# Shaping a minibinder against a Bacteroidota thioesterase domain

An arginine on a loop of the target, long and positively charged, is the most distinctive residue of this site. The target is a thioesterase domain-containing protein from Bacteroidota, and the binder is a helical 72-residue miniprotein.

Target: MKTDLHAEALRQLFLHAPISKSYSGIDLHYQDAVARVTWPIDSAFLHGGNALHGSAIMRLLDDAAYFTAALYSPEFFIVTVRLDVRFHLPATSGLLHAIGEWKGNDRLGFNAGAALYDEQNRKVASAKGVFSMTQQRWEQFAQYQCALRR

Starting binder: NGDEEEDDRLWEELRAEVRRLQPGATENQVNAFASYVFFLIKRMGMSREEAFAKQREVFADEDWLELPARPV

The predicted pose of the binder on its target:
Amino acid sequence: MKTDLHAEALRQLFLHAPISKSYSGIDLHYQDAVARVTWPIDSAFLHGGNALHGSAIMRLLDDAAYFTAALYSPEFFIVTVRLDVRFHLPATSGLLHAIGEWKGNDRLGFNAGAALYDEQNRKVASAKGVFSMTQQRWEQFAQYQCALRR
Amino acid sequence: NGDEEEDDRLWEELRAEVRRLQPGATENQVNAFASYVFFLIKRMGMSREEAFAKQREVFADEDWLELPARPV
């Protein structure tokens, strides 16, 4: 399998996902065989206490872990089975970055985590995730397949 | 139950076979390759021979699954 082609196709799948349209300025890059997601906090995602909503934090962690695990599934689309999240510090503004961590395969799935940092490199939250292959192939998804044309 | 024990035996057999066929594979590669082969056999209905042939084709890049330093 062509690792660089798979990674770029996965990046395009992330960027063109409908949910990414609501996360203005969100981006994903692969480095050191893990996914790194960046997003400038949008005040539309603050909850009534004026900090970033936990659901947005969870989305960033899920995608950093998911796309790290996805790099290690060259053919089959994977889905999140479990995500255990810990919230450490509030975040209100500025650029967030989530860094994935590959933990390995077992019989039942792909194990990957992520940690989310603010601009001062303080850990805002962390997650441990389990992901599983499905019978769907990455190449059936238009944005993935278009990226493979190159 | 018996299906779970059979699956555990198959899993260990597949890991052992990966190590035999690809003696340079790291433990992380062994688990990744065996996980892929396990899925092909149990979920896609392939024979072991077909599944391993496909695994070698799909994972042809030797450094594909290099992991960062193990977290502590």
């Amino acid at each position: 399998m062509k690792t660089d082609l798979h990674a770029e196709a996965l990046r395009q799948l992330f960027l063109h996902a409908p949910i990414s349209k609501s996360y203005s300025g969100i981006d994903l890059h692969y480095q050191d065989a893990v996914a790194r997601v960046t997003w400038p906090i949008d005040s539309a995602f603050l909850h009534g206490g004026n900090a970033l909503h936990g659901s947005a934090i969870m989305r960033l962690l899920d995608d950093a872990a998911y796309f790290t695990a996805a790099l290690y599934s060259p053919e089959f689309f994977i889905v999140t089975v479990r995500l255990d999240v810990r919230f450490h510090l509030p975040a209100t503004s500025g650029l967030l970055h989530a860094i994935g961590e590959w933990k390995g395969n077992d019989r039942l799935g792909f194990n990957a985590g992520a940690a989310l940092y603010d601009e001062q490199n303080r850990k805002v939250a962390s997650a441990k995730g389990v992901f599983s292959m499905t019978q769907q192939r990455w190449e059936q998804f238009a944005q993935y397949q278009c990226a493979l044309r190159r | 139950n018996g299906d779970e024990e059979e699956d555990d035996r198959l899993w260990e057999e597949l890991r052992a076979e990966v190590r035999r066929l690809q003696p340079g594979a790291t433990e992380n590669q062994v688990n990744a390759f065996a996980s892929y082969v396990f899925f092909l056999i149990k979920r896609m209905g392939m024979s072991r021979e077909e599944a391993f042939a496909k695994q070698r084709e799909v994972f042809a890049d030797e450094d594909w699954l290099e992991l960062p330093a193990r977290p502590v």

All structures and effects on binding here are computed estimates, not measurements.

The binder's first helix meets that arginine, R107, its second covers target F76 and M133, and its third lies against target P74 and E75. Each round mutates the parent, the best design so far. Mutated residues always belong to the binder, and their contact partners to the target.

## Round 1: D7W, W11Q, V58W

D7 forms a salt bridge with R107, W11 packs on D106 and R107, and V58 touches P74 and makes a backbone hydrogen bond with M1. In the prediction, these mutations seem to hurt binding badly. No reliable pose emerges, perhaps because R107 loses both a counter-charge and an aromatic neighbour.

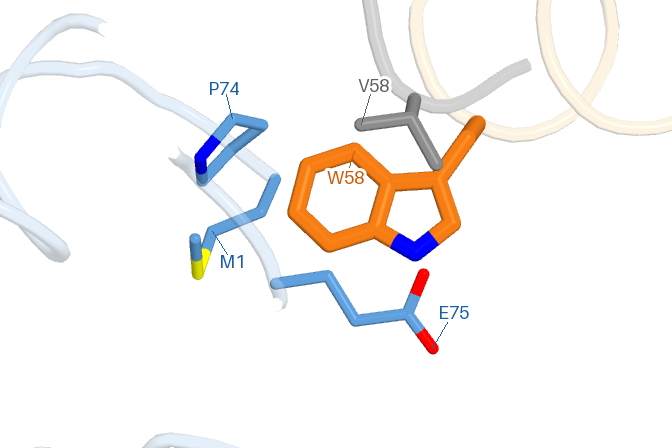
V58W near target M1, P74 and E75, with the old side chain gray, the new one orange and target residues blue. Here and below, any dashes link polar atoms that lie close in one sampled model; the text goes by what most predictions agree on, which may be fewer bonds.

## Round 2: S35G, M44A, W64F

S35 rests on N105, M44 on F76 and Q135, and W64 on T3. The mutant is predicted to bind less avidly than the parent. G35 grazes M133, A44 loses steady contact, F64 shifts to P74, and the binder's D7 salt bridge disappears. The smaller side chains probably cover too little surface.

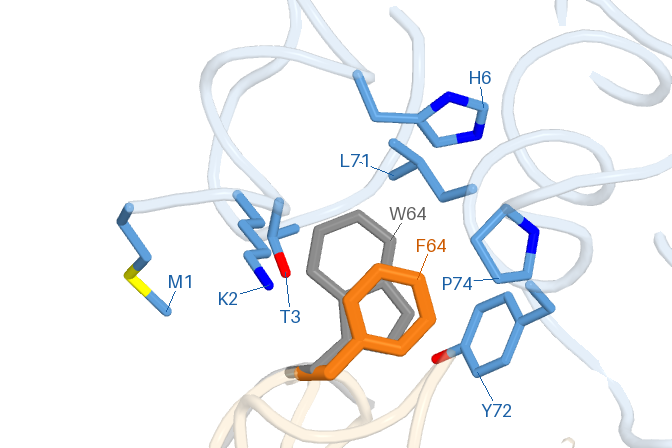
W64F near target T3, H6, Y72 and P74.

## Round 3: K54E, D61Q, E66D

K54 pairs with E75, D61 brushes M1 and K2, and E66 has no steady partner. This variant is modelled as by far the weaker binder, with no dependable pose. Placing a negative charge beside target E75 is a plausible cause.

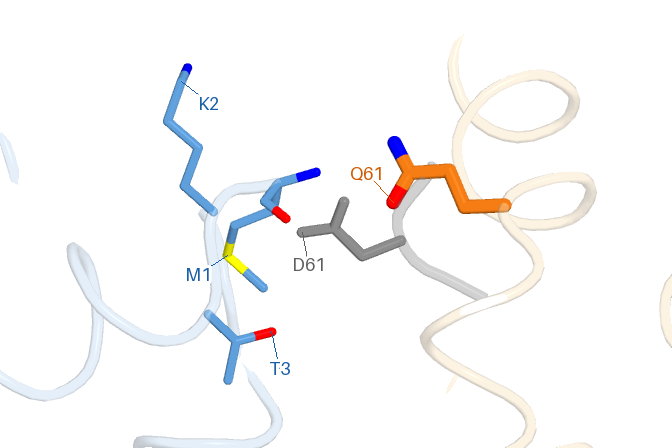
D61Q, laid onto the parent's pose, near target M1, K2 and T3.

## Round 4: E4M, F39Y, L65F

E4 grazes R107, F39 packs on F76, M133, T134 and Q135, and L65 has no steady contact. The changes seem to hurt predicted binding severely. M4 leaves R107, Y39 keeps most of the packing and hydrogen-bonds to the T134 and Q135 backbone, and F65 reaches Y72. These contacts do not explain the drop.

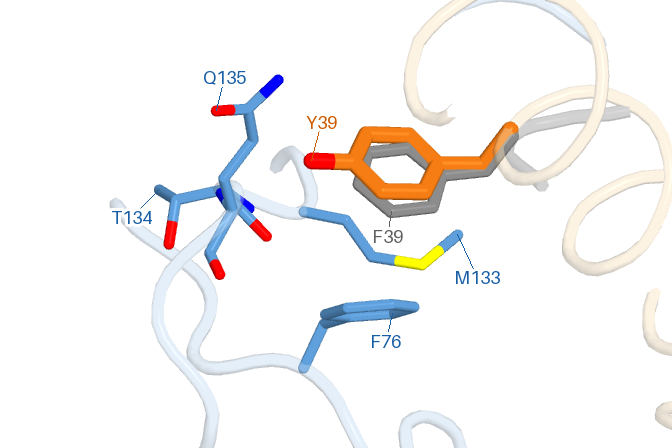
F39Y among target F76, M133, T134 and Q135.

## Round 5: D8E, S35N, V58T

D8 pairs with R107, S35 rests on N105, and V58 contacts M1 and P74. The mutant is expected to bind more avidly and becomes the parent. E8 keeps the salt bridge, and T58 keeps P74 but releases M1. N35 adds hydrogen bonds to the D106 and R107 backbone. Its amide may steady that loop, though no mutation is tested alone.

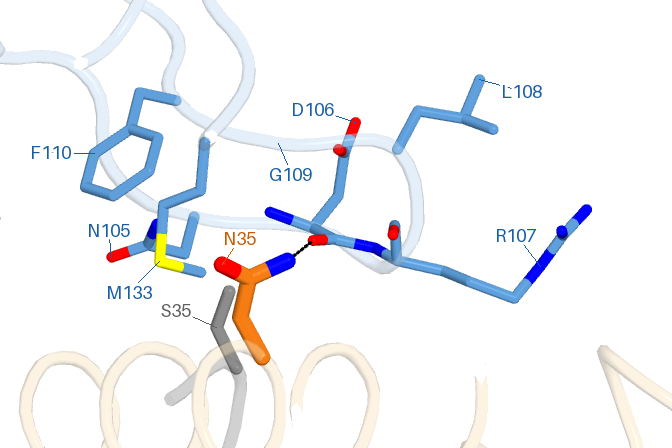
S35N beside target N105, D106, R107 and G109.

## Round 6: M44A, L65I, E66W

M44 covers F76 and Q135, L65 now packs on Y72, and E66 is free. The variant is the weaker binder in the model. A44 only brushes Q135, I65 loses Y72, and binder W64 leaves H6. New packing of W66 on T3 and binder P68 on Y72 apparently cannot compensate.

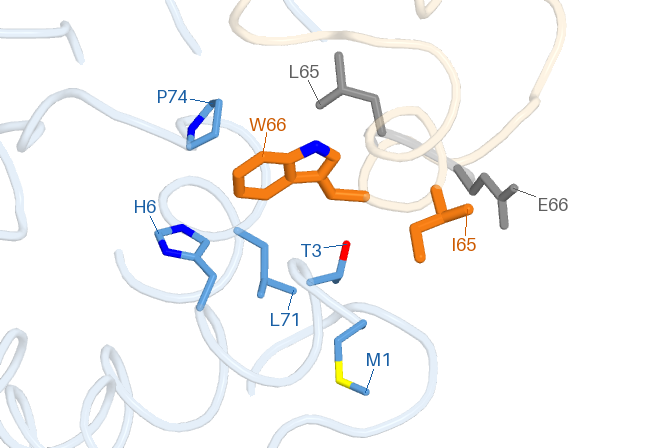
E66W and L65I, with the parent laid onto the new pose, near target T3, H6 and L71.

## Round 7: L40P, L65V

L40 packs on F76, and L65 on Y72. The pair seems to hurt computed binding greatly, and no trustworthy pose remains. Proline lacks a backbone NH and probably distorts the binder's second helix.

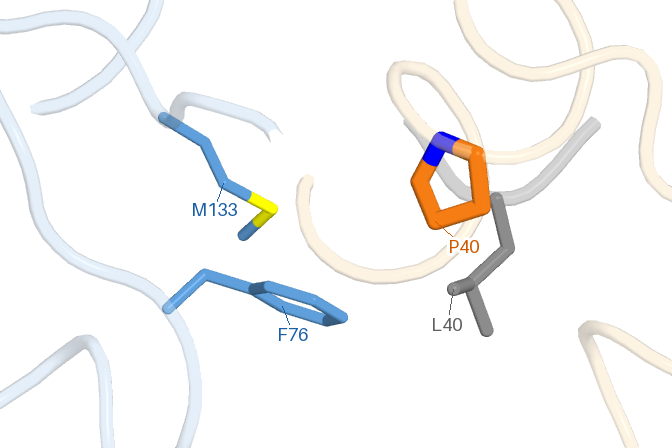
L40P near target F76 and M133.

## Round 8: M44L, E66I

M44 lies on F76 and Q135, while E66 has no stable contact. The mutant is predicted to bind about as well as the parent, which stays. L44 keeps both partners and I66 finds none. Leucine seems to supply the nonpolar bulk that alanine lacks.

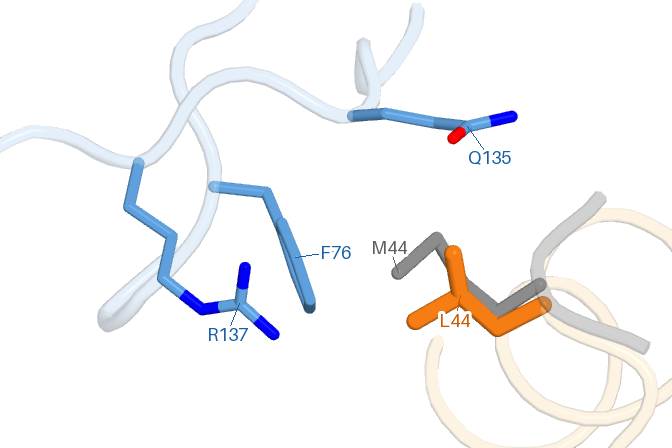
M44L near target F76, Q135 and R137.

## Round 9: D61V, E66G

D61 now packs on K2, and E66 remains free. The variant is modelled as neither stronger nor weaker, so the parent stays. Neither new residue holds the target. Binder N28 and W64 gain Y72 while W64 loses H6, which suggests an adaptable edge.

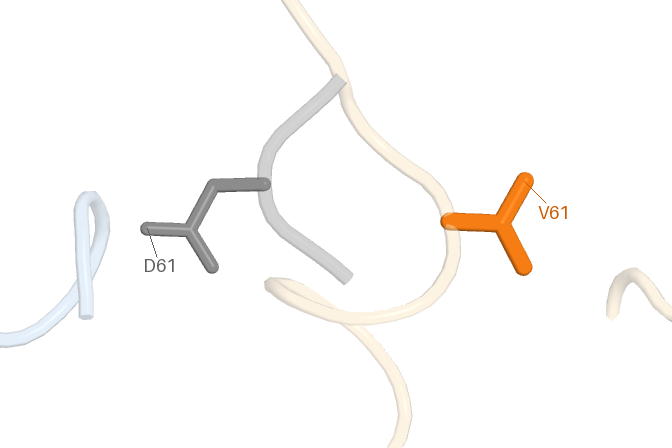
D61V, with the parent laid onto the new pose and no target residue close enough to draw.

## Round 10: F59L, L65I

F59 packs on P74, and L65 on Y72. The mutations seem to hurt predicted binding. L59 only skims P74, I65 loses contact, and binder W64 leaves H6. A flat aromatic face may suit the proline ring better than leucine does, although L65I could equally be responsible.

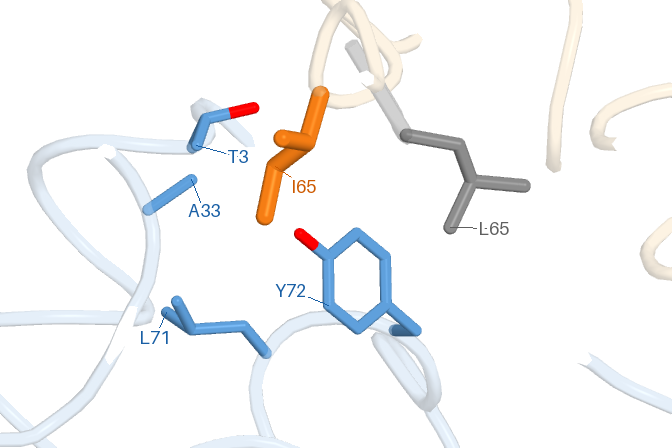
L65I near target T3, A33, L71 and Y72.

## Round 11: F38Q, F39W, K54R

F38 packs on R107, and F39 on F76 and M133 through Q135. K54 pairs with E75, close to the like-charged R137. The mutant is expected to bind far less avidly. W39 keeps its partners, but Q38 hardly reaches R107, and R54 loses the salt bridge while staying near R137. Both losses probably matter.

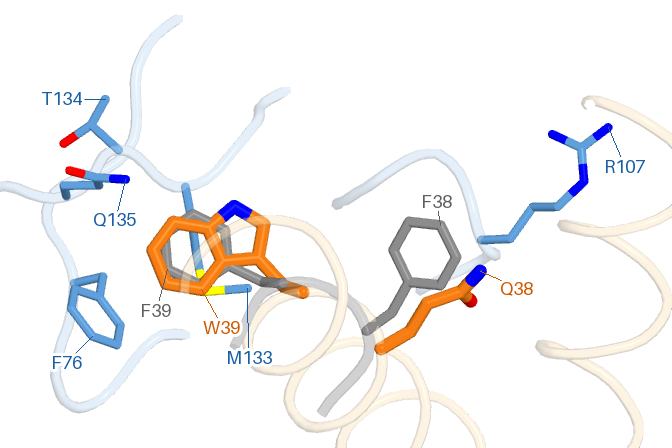
F39W and F38Q near target F76, R107 and M133.

## Round 12: T58N, F59Y, D63L

T58 and F59 both pack on P74, while D63 brushes M1 and T3. The variant is computed to be much the weaker binder. L63 gains K2, but N58 only grazes E75, Y59 has no steady contact, and binder F39 loses Q135. Uncovering P74 is a likely cost.

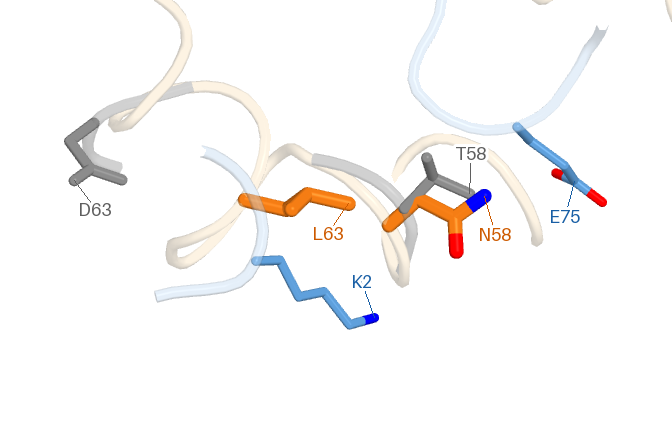
D63L and T58N, with the parent laid onto the new pose, near target K2 and E75.

## Round 13: E8A, L40F

E8 pairs with R107, and L40 packs on F76. The pair seems to hurt modelled binding sharply. A8 scarcely touches R107, and binder D7 loses its salt bridge too. F40 keeps F76, but binder Y36 loses its hydrogen bond to E75. Lost charge pairing and crowding by the larger ring may both contribute.

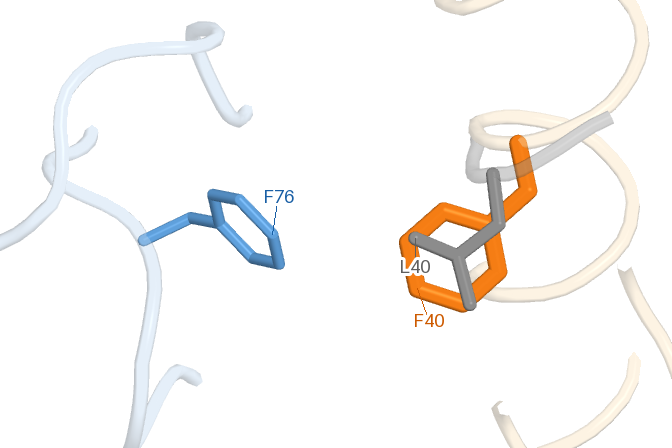
L40F against target F76.

## Round 14: F39M, K54Q, F59Y

F39 spans F76 and M133 through Q135, K54 pairs with E75, and F59 covers P74. The mutant is predicted to bind far less avidly. Y59 keeps P74, but M39 retains only M133, and Q54 offers E75 only a neutral hydrogen bond. New hydrogen bonds from binder R43 to S132 and M133 apparently cannot replace the lost ring and charge.

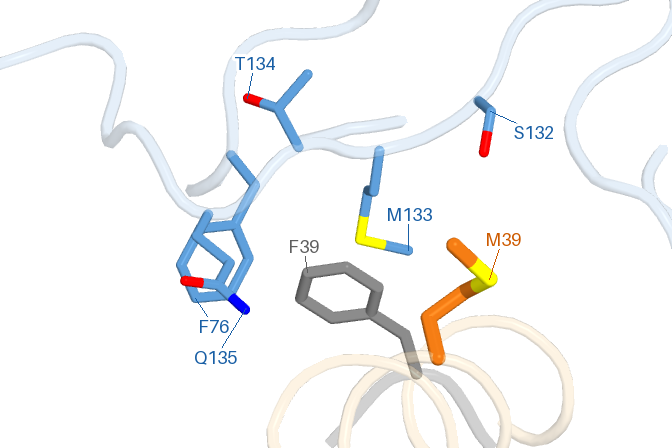
F39M among target F76, M133, T134 and Q135.

## Round 15: F39M, L40D, D63S

F39 and L40 share F76, and D63 skims M1 and T3. The variant is far weaker in the prediction, with no credible pose. Aspartate beside a nonpolar ring would give up water for little return, probably compounding the loss of F39.

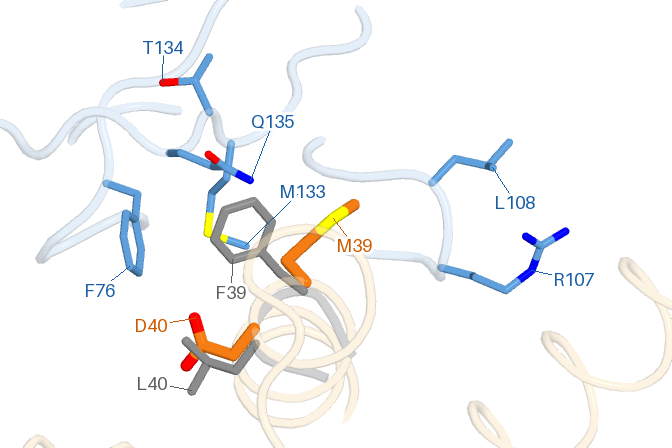
F39M and L40D, laid onto the parent's pose, near target F76 and M133.

## Round 16: F59Y, P68L

F59 packs on P74, and P68 on D32 and A33. The pair seems to help predicted binding greatly, and this variant becomes the parent. Y59 keeps P74 and L68 merely brushes Y72, but binder L67 gains T3 and L71, and binder R70 gains A33. Removing proline may let the tail settle. F59Y also appears in two much weaker variants, and neither mutation is isolated.

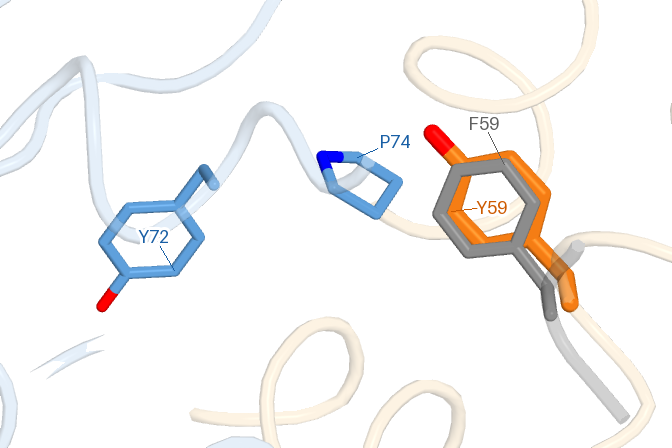
F59Y near target Y72 and P74.

## Round 17: E4L, L40R, R70L

E4 now pairs with R107, L40 packs on F76, and R70 rests on A33 and hydrogen-bonds to the D32 backbone. The mutant is expected to bind far less avidly. L4 and L70 barely reach R107 and A33. R40 pairs with E75, apparently displacing binder K54 and Y36, so its salt bridge probably comes at the expense of existing bonds.

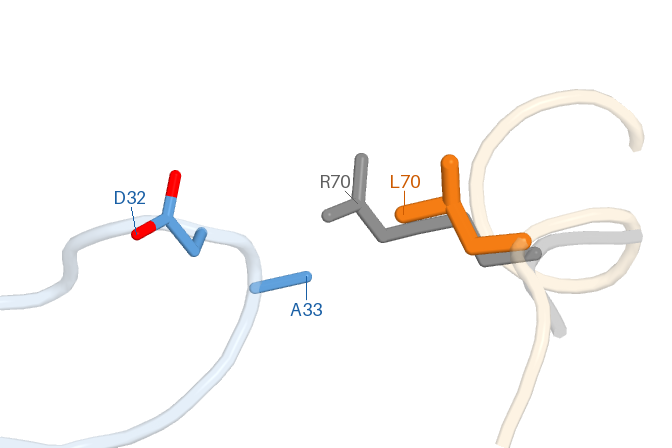
R70L near target D32 and A33.

## What this target wants

The best design comes from round 16 and carries D8E, S35N, V58T, F59Y and P68L. It is predicted to bind far better than the start, with a confidently modelled interface.

Final binder: NGDEEEDERLWEELRAEVRRLQPGATENQVNAFANYVFFLIKRMGMSREEAFAKQRETYADEDWLELLARPV

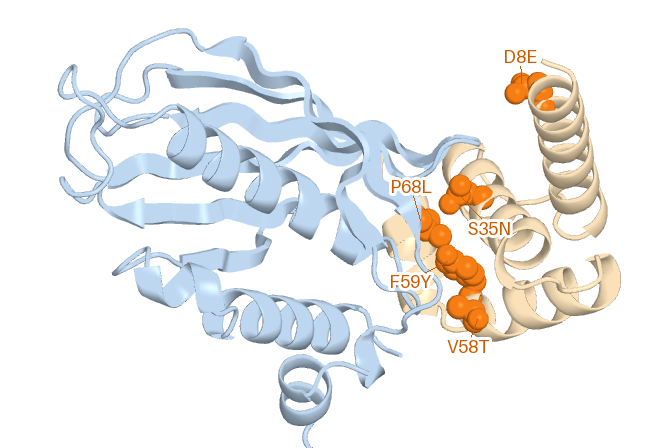
The final complex, with the target pale blue, the binder pale orange and the changed side chains as orange spheres.

Because mutations come in groups, the lessons for single positions are inferences. Around target R107, the predictions favor acids at binder positions 4, 7 and 8, aromatic rings at 11 and 38, and asparagine at 35 to hydrogen-bond with the loop's backbone.

Over target F76, they favor phenylalanine at 39, leucine at 40, and methionine or leucine at 44. Target E75 is best served by the binder's K54 and Y36, and target P74 by threonine at 58 and an aromatic ring at 59. Binder W64, L67 and R70 extend the interface toward target T3, Y72 and A33, while positions 61 and 66 look tolerant.

The predictions argue against stripping acids from around target R107, replacing the binder's F39 or K54, shrinking position 44 to alanine, and putting proline, a charge or a bulky ring at 40.